Review of a nanobody designed against phosphocarrier protein NPr

The target was phosphocarrier protein NPr from Alphaproteobacteria: MPTRRFEIVNEKGLHARASARFVETVELFDARARVARDGLVAEGDSLMGLLMLTASRGTTIEVEASGAEAEAMLDALGELIATRFGEEM

The starting binder was a nanobody (VHH) of 122 residues: EVQLVESGGGVVQPGRSLRLSCAASGFTFRYYGMHWVRQAPGKGLEWIGNILPGGTTDYNPSLKSLVTISRDDSTNTLYLQMNSLRAEDTAIYYCARNAYPGGTSYDDIKYWGKGTLVTVSS

Structure prediction before any mutation:
Amino acid sequence: MPTRRFEIVNEKGLHARASARFVETVELFDARARVARDGLVAEGDSLMGLLMLTASRGTTIEVEASGAEAEAMLDALGELIATRFGEEM
Amino acid sequence: EVQLVESGGGVVQPGRSLRLSCAASGFTFRYYGMHWVRQAPGKGLEWIGNILPGGTTDYNPSLKSLVTISRDDSTNTLYLQMNSLRAEDTAIYYCARNAYPGGTSYDDIKYWGKGTLVTVSS
Repeated sequence: MPTRRFEIVNEKGLHARASARFVETVELFDARARVARDGLVAEGDSLMGLLMLTASRGTTIEVEASGAEAEAMLDALGELIATRFGEEM
Repeated sequence: EVQLVESGGGVVQPGRSLRLSCAASGFTFRYYGMHWVRQAPGKGLEWIGNILPGGTTDYNPSLKSLVTISRDDSTNTLYLQMNSLRAEDTAIYYCARNAYPGGTSYDDIKYWGKGTLVTVSS
């Protein structure tokens, strides 16, 4: 199961809109994501779970992927995060 | 800087086929959904369709039988194949990119090319 670490770089971090866009990106793929921060764990398709991670700018999340398109999903999530979830800041 | 440059437009006779290209730069092309949109003289924008990361396509039902969207992630190029062209297909054709990788709808479009003109005329 491939795993990647991503640094949160947008100003608001993994807030409601960013988390929704994370979920939307996960749902494009035949894959599942399990997201962890400092011992907290959330499913990548759970908006409330992602919000509860409280991942602010500068924190690192770990994403473990499974399924047929796991690597493609991780690639897209990396781009999403690196481009600040499509936010200006 | 996100740049999208369409090419392949021109004057073609009715009934002919035409393939448009869109050269993408300034971003990692393979991670984004891409769209084709057109605007006929004096009309509003008409969504043609999209293609997602991984190649899944969706089309405007009224155009589905006439068009095919494809992408080549190795050359960062989006394509629109149009068949059996008619005079009403005369339009400026735009390449467009979603704001973020998970965006799938027309409402998620943020970046646009300058367009390429297709004129279908005898």

The site lay mainly on two helical stretches of the target, one carrying Arg21, Glu24, Thr25 and Leu28, the other Asp75, Ala76, Glu79, Leu80 and Thr83. Loops supplied Phe29, Glu69, Phe85, Gly86 and Glu88. Numbering here is sequential along each chain and follows no antibody scheme.

In the starting binder, Tyr31 of CDR1 rested against target Asp75 and Glu79, while its neighbour Tyr32 lay against Glu79 and hydrogen-bonded to it. In CDR3, Tyr100 packed against target Arg21 and Leu80 and hydrogen-bonded to Glu24, and Pro101 sat on target Glu79 and Leu80. The backbone of binder Gly102 hydrogen-bonded to target Thr25, and binder Lys110 formed a salt bridge with target Glu88.

All structures and binding changes described here were computed, not measured. Each variant was made from the working design, meaning the best design up to that point, and compared with it.

With Gly102Gln, predicted binding to the target was diminished. The CDR3 glycine had offered its backbone to target Thr25, and with glutamine there the binder could not be placed reliably. A backbone so close to a helix may have left little room for a side chain, or the loop may have needed a shape that glycine adopts more easily. The starting binder remained the working design.

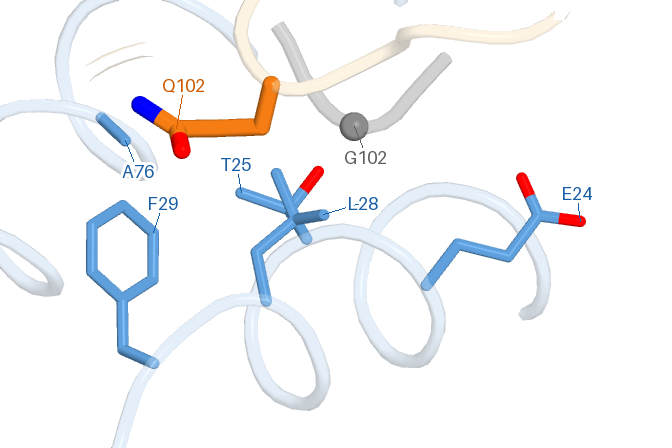
Gly102Gln laid onto the earlier design's pose, with the old residue in gray, the new one in orange and target Glu24, Thr25, Leu28, Phe29 and Ala76 in blue. Here and below, any dashes link polar atoms that lie close in one sampled model; the text counts only contacts that most of the models share.

The short version for Gly54Thr + Pro101Val: likely better binding. In CDR2, Gly54 had made no lasting contact, whereas threonine reached target Phe29. In CDR3, valine kept the proline's contacts with target Glu79 and Leu80, added Ala76 and formed a backbone hydrogen bond to Thr25. Unlike proline, valine has a backbone NH to donate, and its branched side chain suits a nonpolar patch of alanine and leucine.

These gains apparently outweighed the losses, as binder Gly102 gave up its bond to target Thr25 and binder Tyr32 lost both its bond and its packing with target Glu79. This variant alone could not divide the credit between the replacements. Both were carried into the working design.

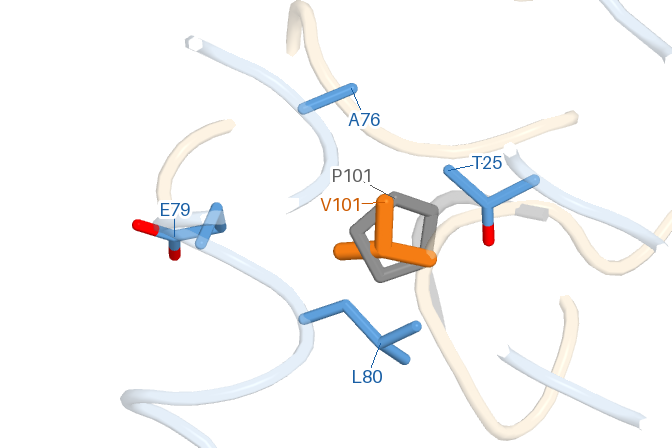
Pro101Val shown with target Thr25, Ala76, Glu79 and Leu80.

The predicted binding outcome for Val101Tyr + Gly102Leu, relative to the working design, was a large loss. Val101 had fitted against target Thr25, Ala76, Glu79 and Leu80, while Gly102 had grazed target Glu24, Thr25 and Leu28. No dependable arrangement emerged for the variant. Crowding against the helices was a plausible cause, though either enlarged side chain could have been responsible, and neither was kept.

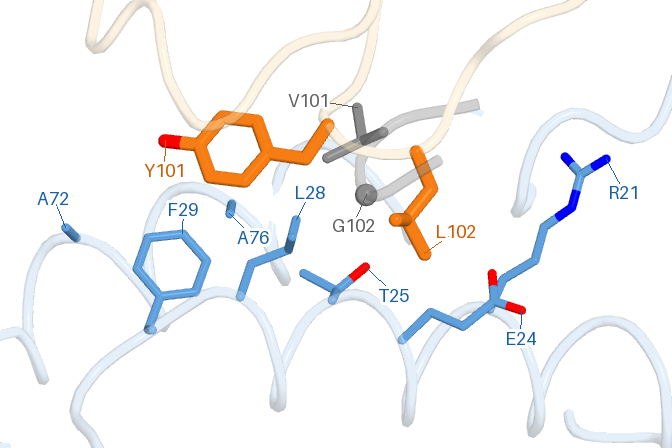
Val101Tyr + Gly102Leu shown with target Arg21, Glu24, Thr25, Leu28, Phe29, Ala72 and Ala76.

The Ala99Met variant was predicted to bind much like the working design. Alanine at this CDR3 position had only brushed target Gly86, and methionine brushed Arg21 as well without settling against either. The longer side chain seemed to find room but little useful surface to cover. Ala99 stayed.

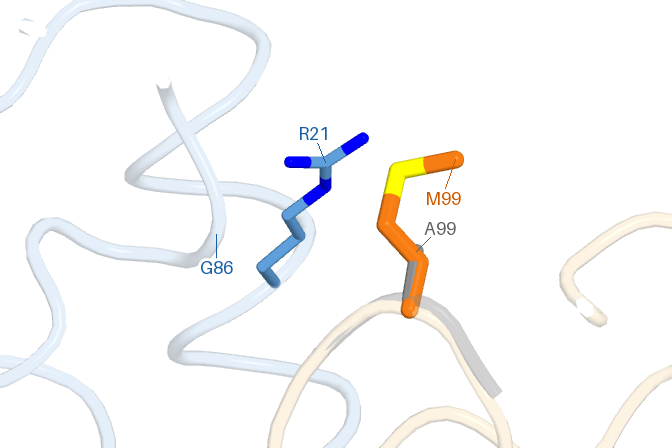
Ala99Met beside target Arg21 and Gly86.

The Tyr32Trp + Pro53Asn form was expected to grip the target about as tightly as the working design. Tyr32 had by now only glancing contact with target Glu79 and Thr83, and tryptophan restored packing and a hydrogen bond to Glu79. In CDR2, Pro53 had skimmed target Leu28, whereas asparagine lay against target Phe29. Elsewhere, binder Thr104 gained contact with target Leu28, and binder Tyr31 lost its contact with target Ala76. The added contacts brought no net benefit, perhaps because that loss or the removal of a rigid proline offset them. The pair was not adopted.

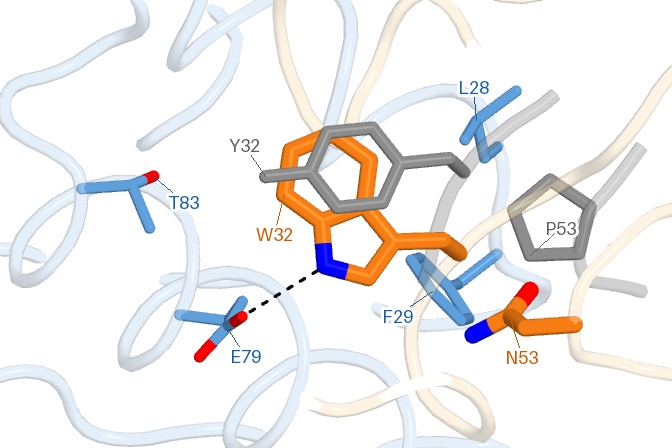
Tyr32Trp + Pro53Asn shown with target Leu28, Phe29, Glu79 and Thr83.

Thr54Phe, within CDR2, disfavored modelled binding. Phenylalanine kept the threonine's contact with target Phe29 and extended to Ala72, so the contacts alone did not explain the decline. An aromatic ring is ordinarily a reasonable partner for another, but this space may have suited a compact side chain better. Thr54 was retained.

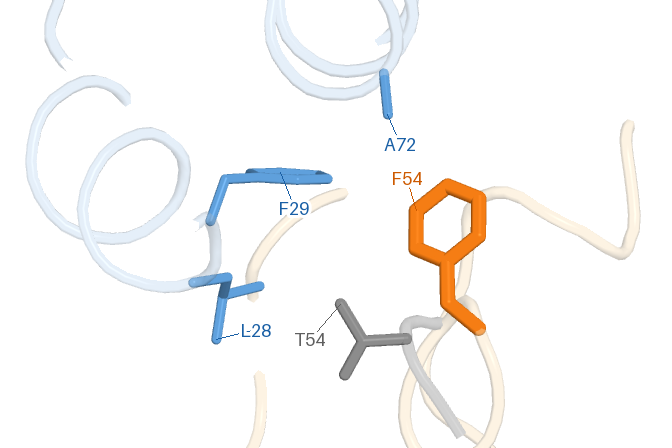
Thr54Phe beside target Leu28, Phe29 and Ala72.

With Tyr32Ser + Leu52Val, predicted binding was greatly diminished. Both original residues had touched the target only lightly, Tyr32 at Glu79 and Thr83 and Leu52 at Leu28, yet the variant had no well-defined position on it. Such faint contacts could hardly account for the result. One or both of the larger side chains may have supported the binder's own loops, and both were left in place.

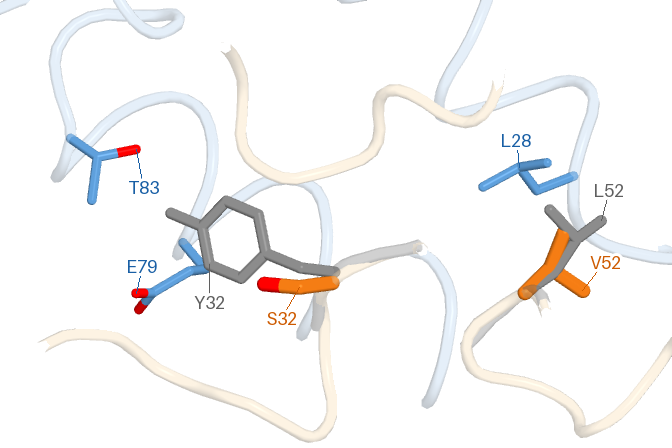
Tyr32Ser + Leu52Val laid onto the earlier design's pose, with target Leu28, Glu79 and Thr83.

The short version for Tyr100Asp + Val101Ile: likely much worse binding. Tyr100 had lain against target Arg21 and Glu24 and hydrogen-bonded to the latter, while Val101 had covered target Ala76, Glu79 and Leu80. The new complex was too uncertain for its contacts to be read. Aspartate removed the ring and would have brought a negative charge near target Glu24, and isoleucine may have overfilled the valine's space. Their effects could not be separated, and both were dropped.

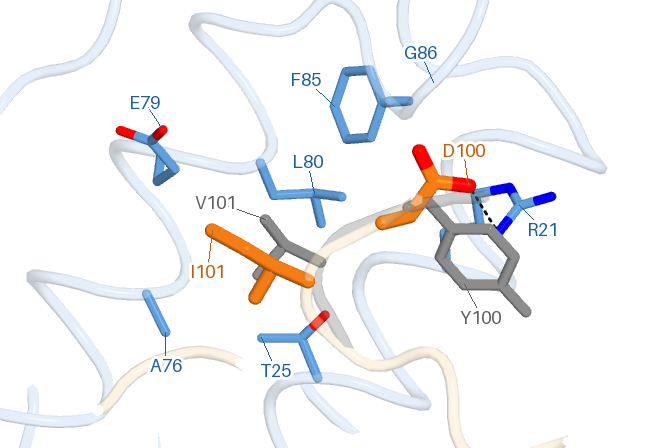
Tyr100Asp + Val101Ile shown with target Arg21, Thr25, Ala76, Glu79, Leu80, Phe85 and Gly86.

For Tyr31Asn, the computed binding outcome against the working design was a large loss. The CDR1 tyrosine had spread across target Asp75, Ala76 and Glu79, and with asparagine the binder found no convincing placement. A short polar amide probably could not cover that stretch of helix as a broad ring did. The working design kept its tyrosine.

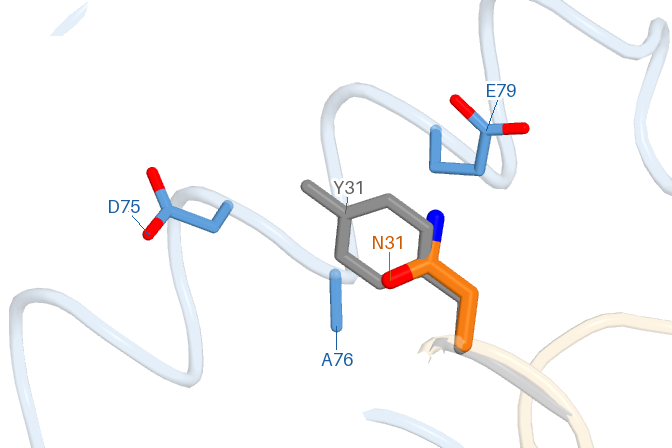
Tyr31Asn laid onto the earlier design's pose, with target Asp75, Ala76 and Glu79.

The Thr54Phe + Tyr100Glu variant was predicted to be a far weaker binder than the working design. Thr54 had met target Phe29 and Tyr100 had met target Arg21 and Glu24, but no trustworthy contacts could be assigned to their successors. Phe54 had been less damaging alone, which suggested that glutamate added to the harm, plausibly by exchanging a ring for an acid beside target Glu24. Neither replacement went forward.

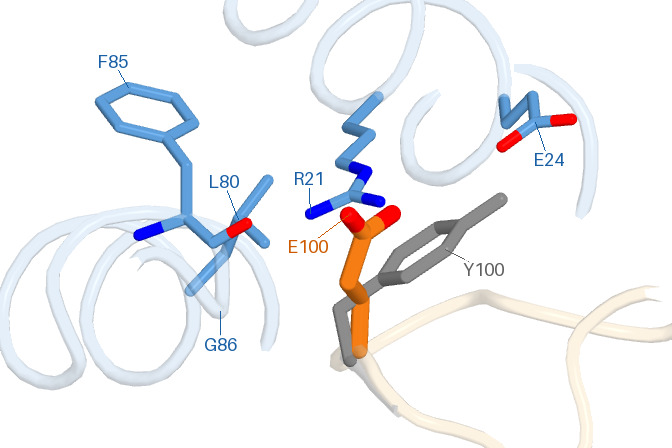
Tyr100Glu laid onto the earlier design's pose, with target Arg21, Glu24, Leu80, Phe85 and Gly86.

The Gly103Ala form was expected to grip the target more tightly. Neither residue at this CDR3 position made a persistent contact with the target, so the interface offered no direct explanation. Alanine restricts the backbone more than glycine does and may have steadied the loop in its bound shape. Ala103 joined the working design.

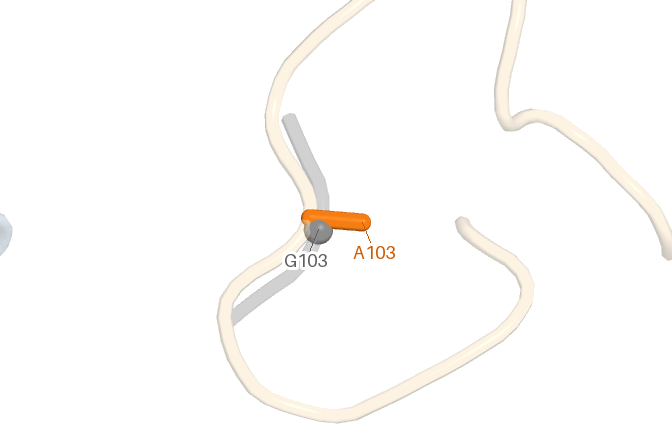
Gly103Ala, with no target residue near enough to be drawn.

Tyr100Phe, within CDR3, disfavored predicted binding. The ring still lay against target Arg21 and Glu24 and also reached Leu80, but without the hydroxyl its hydrogen bond to Glu24 was gone. A hydrogen bond from binder Thr28 to target Glu79 and a regained salt bridge from binder Lys110 to target Glu88 did not make up the difference. This pointed to a real role for the hydroxyl, and Tyr100 stayed.

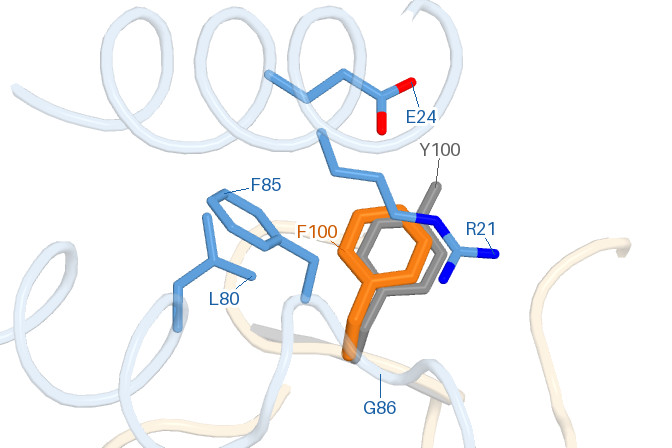
Tyr100Phe shown with target Arg21, Glu24, Leu80, Phe85 and Gly86.

With Tyr31Phe, modelled binding was enhanced. Phenylalanine covered target Asp75, Ala76 and Glu79 just as tyrosine had, so no new contact explained the gain. Unlike binder Tyr100, Tyr31 had made no hydrogen bond to the target, and removing its hydroxyl may have spared the cost of partly burying an unpaired polar group. Phe31 was carried forward.

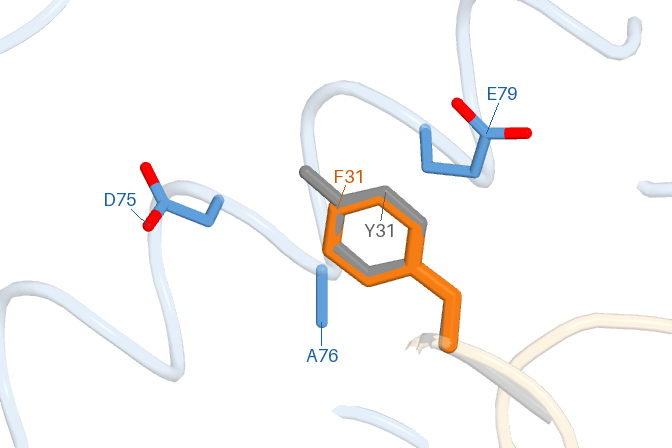
Tyr31Phe beside target Asp75, Ala76 and Glu79.

The short version for Thr54Gly: likely much worse binding. Restoring the starting glycine removed the side chain that had rested on target Phe29 and left the binder's placement uncertain. This isolated one half of the earlier double replacement and indicated that threonine mattered, at least in this background, whether through packing or by stiffening CDR2. With phenylalanine also unfavorable, a modest side chain appeared to fit best, and Thr54 was kept.

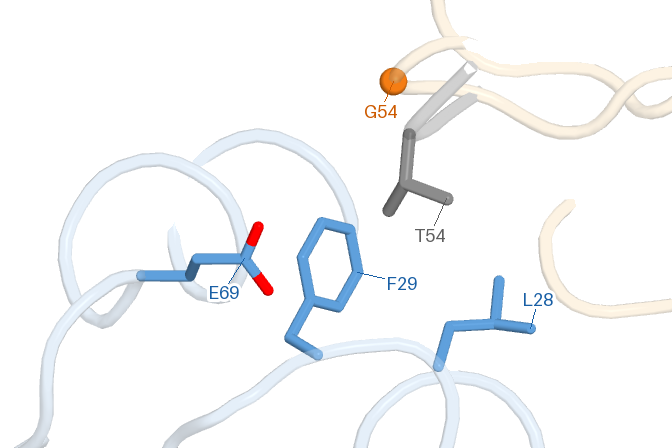
Thr54Gly laid onto the earlier design's pose, with target Leu28, Phe29 and Glu69.

The predicted binding outcome for Tyr100Trp, set against the working design, was a loss. Tryptophan preserved the contact with target Arg21 and a hydrogen bond to Glu24, but it packed against Leu80 in place of Glu24. Binder Asp108 also no longer sat close to the like charge of target Glu24, which should have helped. The contacts therefore gave no clear cause, although the larger indole may have fitted less comfortably than the phenol. Tyr100 was again retained.

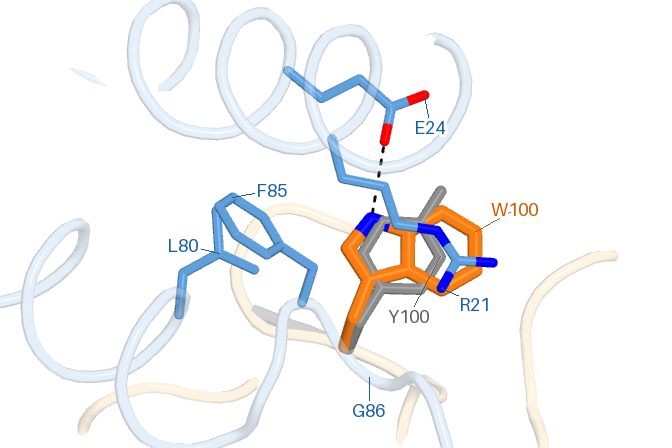
Tyr100Trp shown with target Arg21, Glu24, Leu80, Phe85 and Gly86.

The Thr28Asp + Tyr32Arg variant was computed to be a far weaker binder than the working design. In CDR1, Thr28 had just reached target Glu79, and Tyr32 had grazed target Glu79 and Thr83. Arginine might in principle have paired with that glutamate, but no reliable complex emerged. Repulsion between the new aspartate and the acidic helix was one possible cause, and loss of the ring at binder position 32 was another. The pair was set aside.

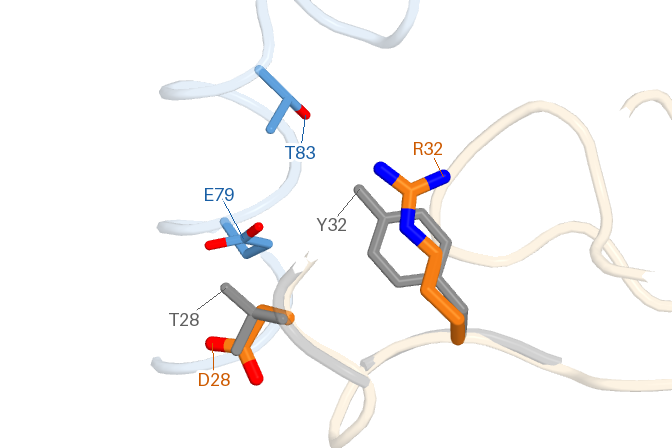
Thr28Asp + Tyr32Arg laid onto the earlier design's pose, with target Glu79 and Thr83.

The Phe31Ser form was expected to grip the target far less tightly. Serine removed the ring that had covered target Asp75, Ala76 and Glu79, and the binder no longer had a clear position. As with asparagine earlier, a small polar side chain seemed unable to stand in for an aromatic surface. Phe31 remained.

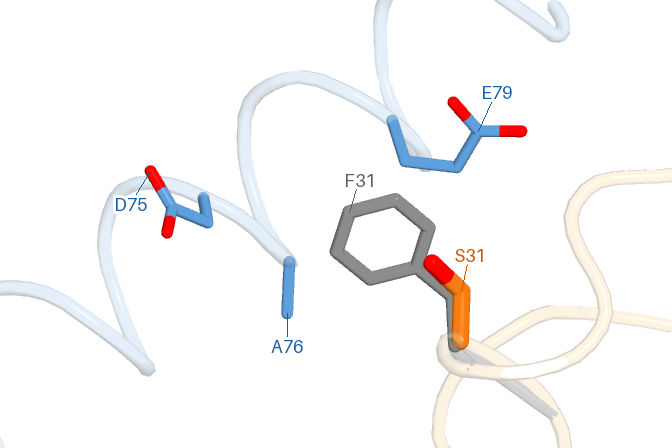
Phe31Ser laid onto the earlier design's pose, with target Asp75, Ala76 and Glu79.

The best design overall carried Tyr31Phe + Gly54Thr + Pro101Val + Gly103Ala. Its interface was modelled with confidence, and it was predicted to bind far better than the starting nanobody.

Its sequence was: EVQLVESGGGVVQPGRSLRLSCAASGFTFRFYGMHWVRQAPGKGLEWIGNILPTGTTDYNPSLKSLVTISRDDSTNTLYLQMNSLRAEDTAIYYCARNAYVGATSYDDIKYWGKGTLVTVSS

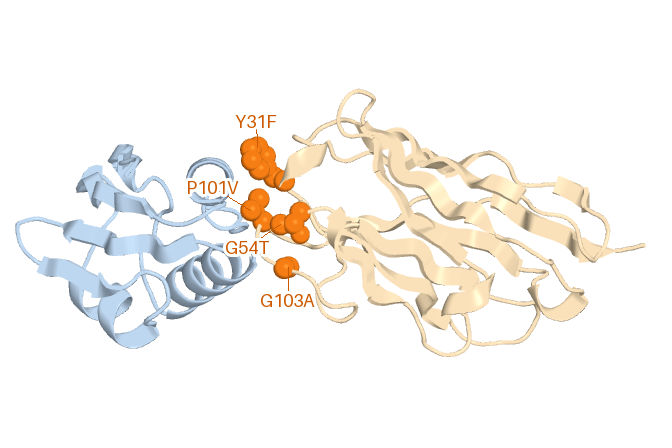
The whole final complex, with the target in pale blue, the binder in pale orange and the side chains that differ from the start as orange spheres.

Taken together, the predictions favored an interface carried by binder positions 31, 54, 100 and 101. Position 31 needed an aromatic ring over target Asp75, Ala76 and Glu79, with phenylalanine preferred to tyrosine. Position 54 did best with a compact threonine against target Phe29. Position 100 did best with tyrosine, which combined packing against target Arg21 and Glu24 with a hydrogen bond to Glu24. Valine at 101 covered target Ala76, Glu79 and Leu80 and bonded through its backbone to Thr25, although its contribution was never tested alone. Further along CDR3, the predictions favored glycine at 102 and alanine at 103. The final model also paired binder Lys110 with target Glu88 and left binder Asp108 near the like-charged target Glu24, but neither position was varied.

The predictions argued against small polar residues at binder position 31, glycine or phenylalanine at 54, phenylalanine or tryptophan at 100, and glutamine at 102. Acids at 28 or 100, larger residues at 101, leucine at 102, valine at 52 and loss of the ring at 32 all appeared in strongly disfavored variants, but only within pairs, so their individual costs remained uncertain. Extra bulk often added contacts without improving predicted binding, and the favored design differed from the start only by small changes in side-chain size.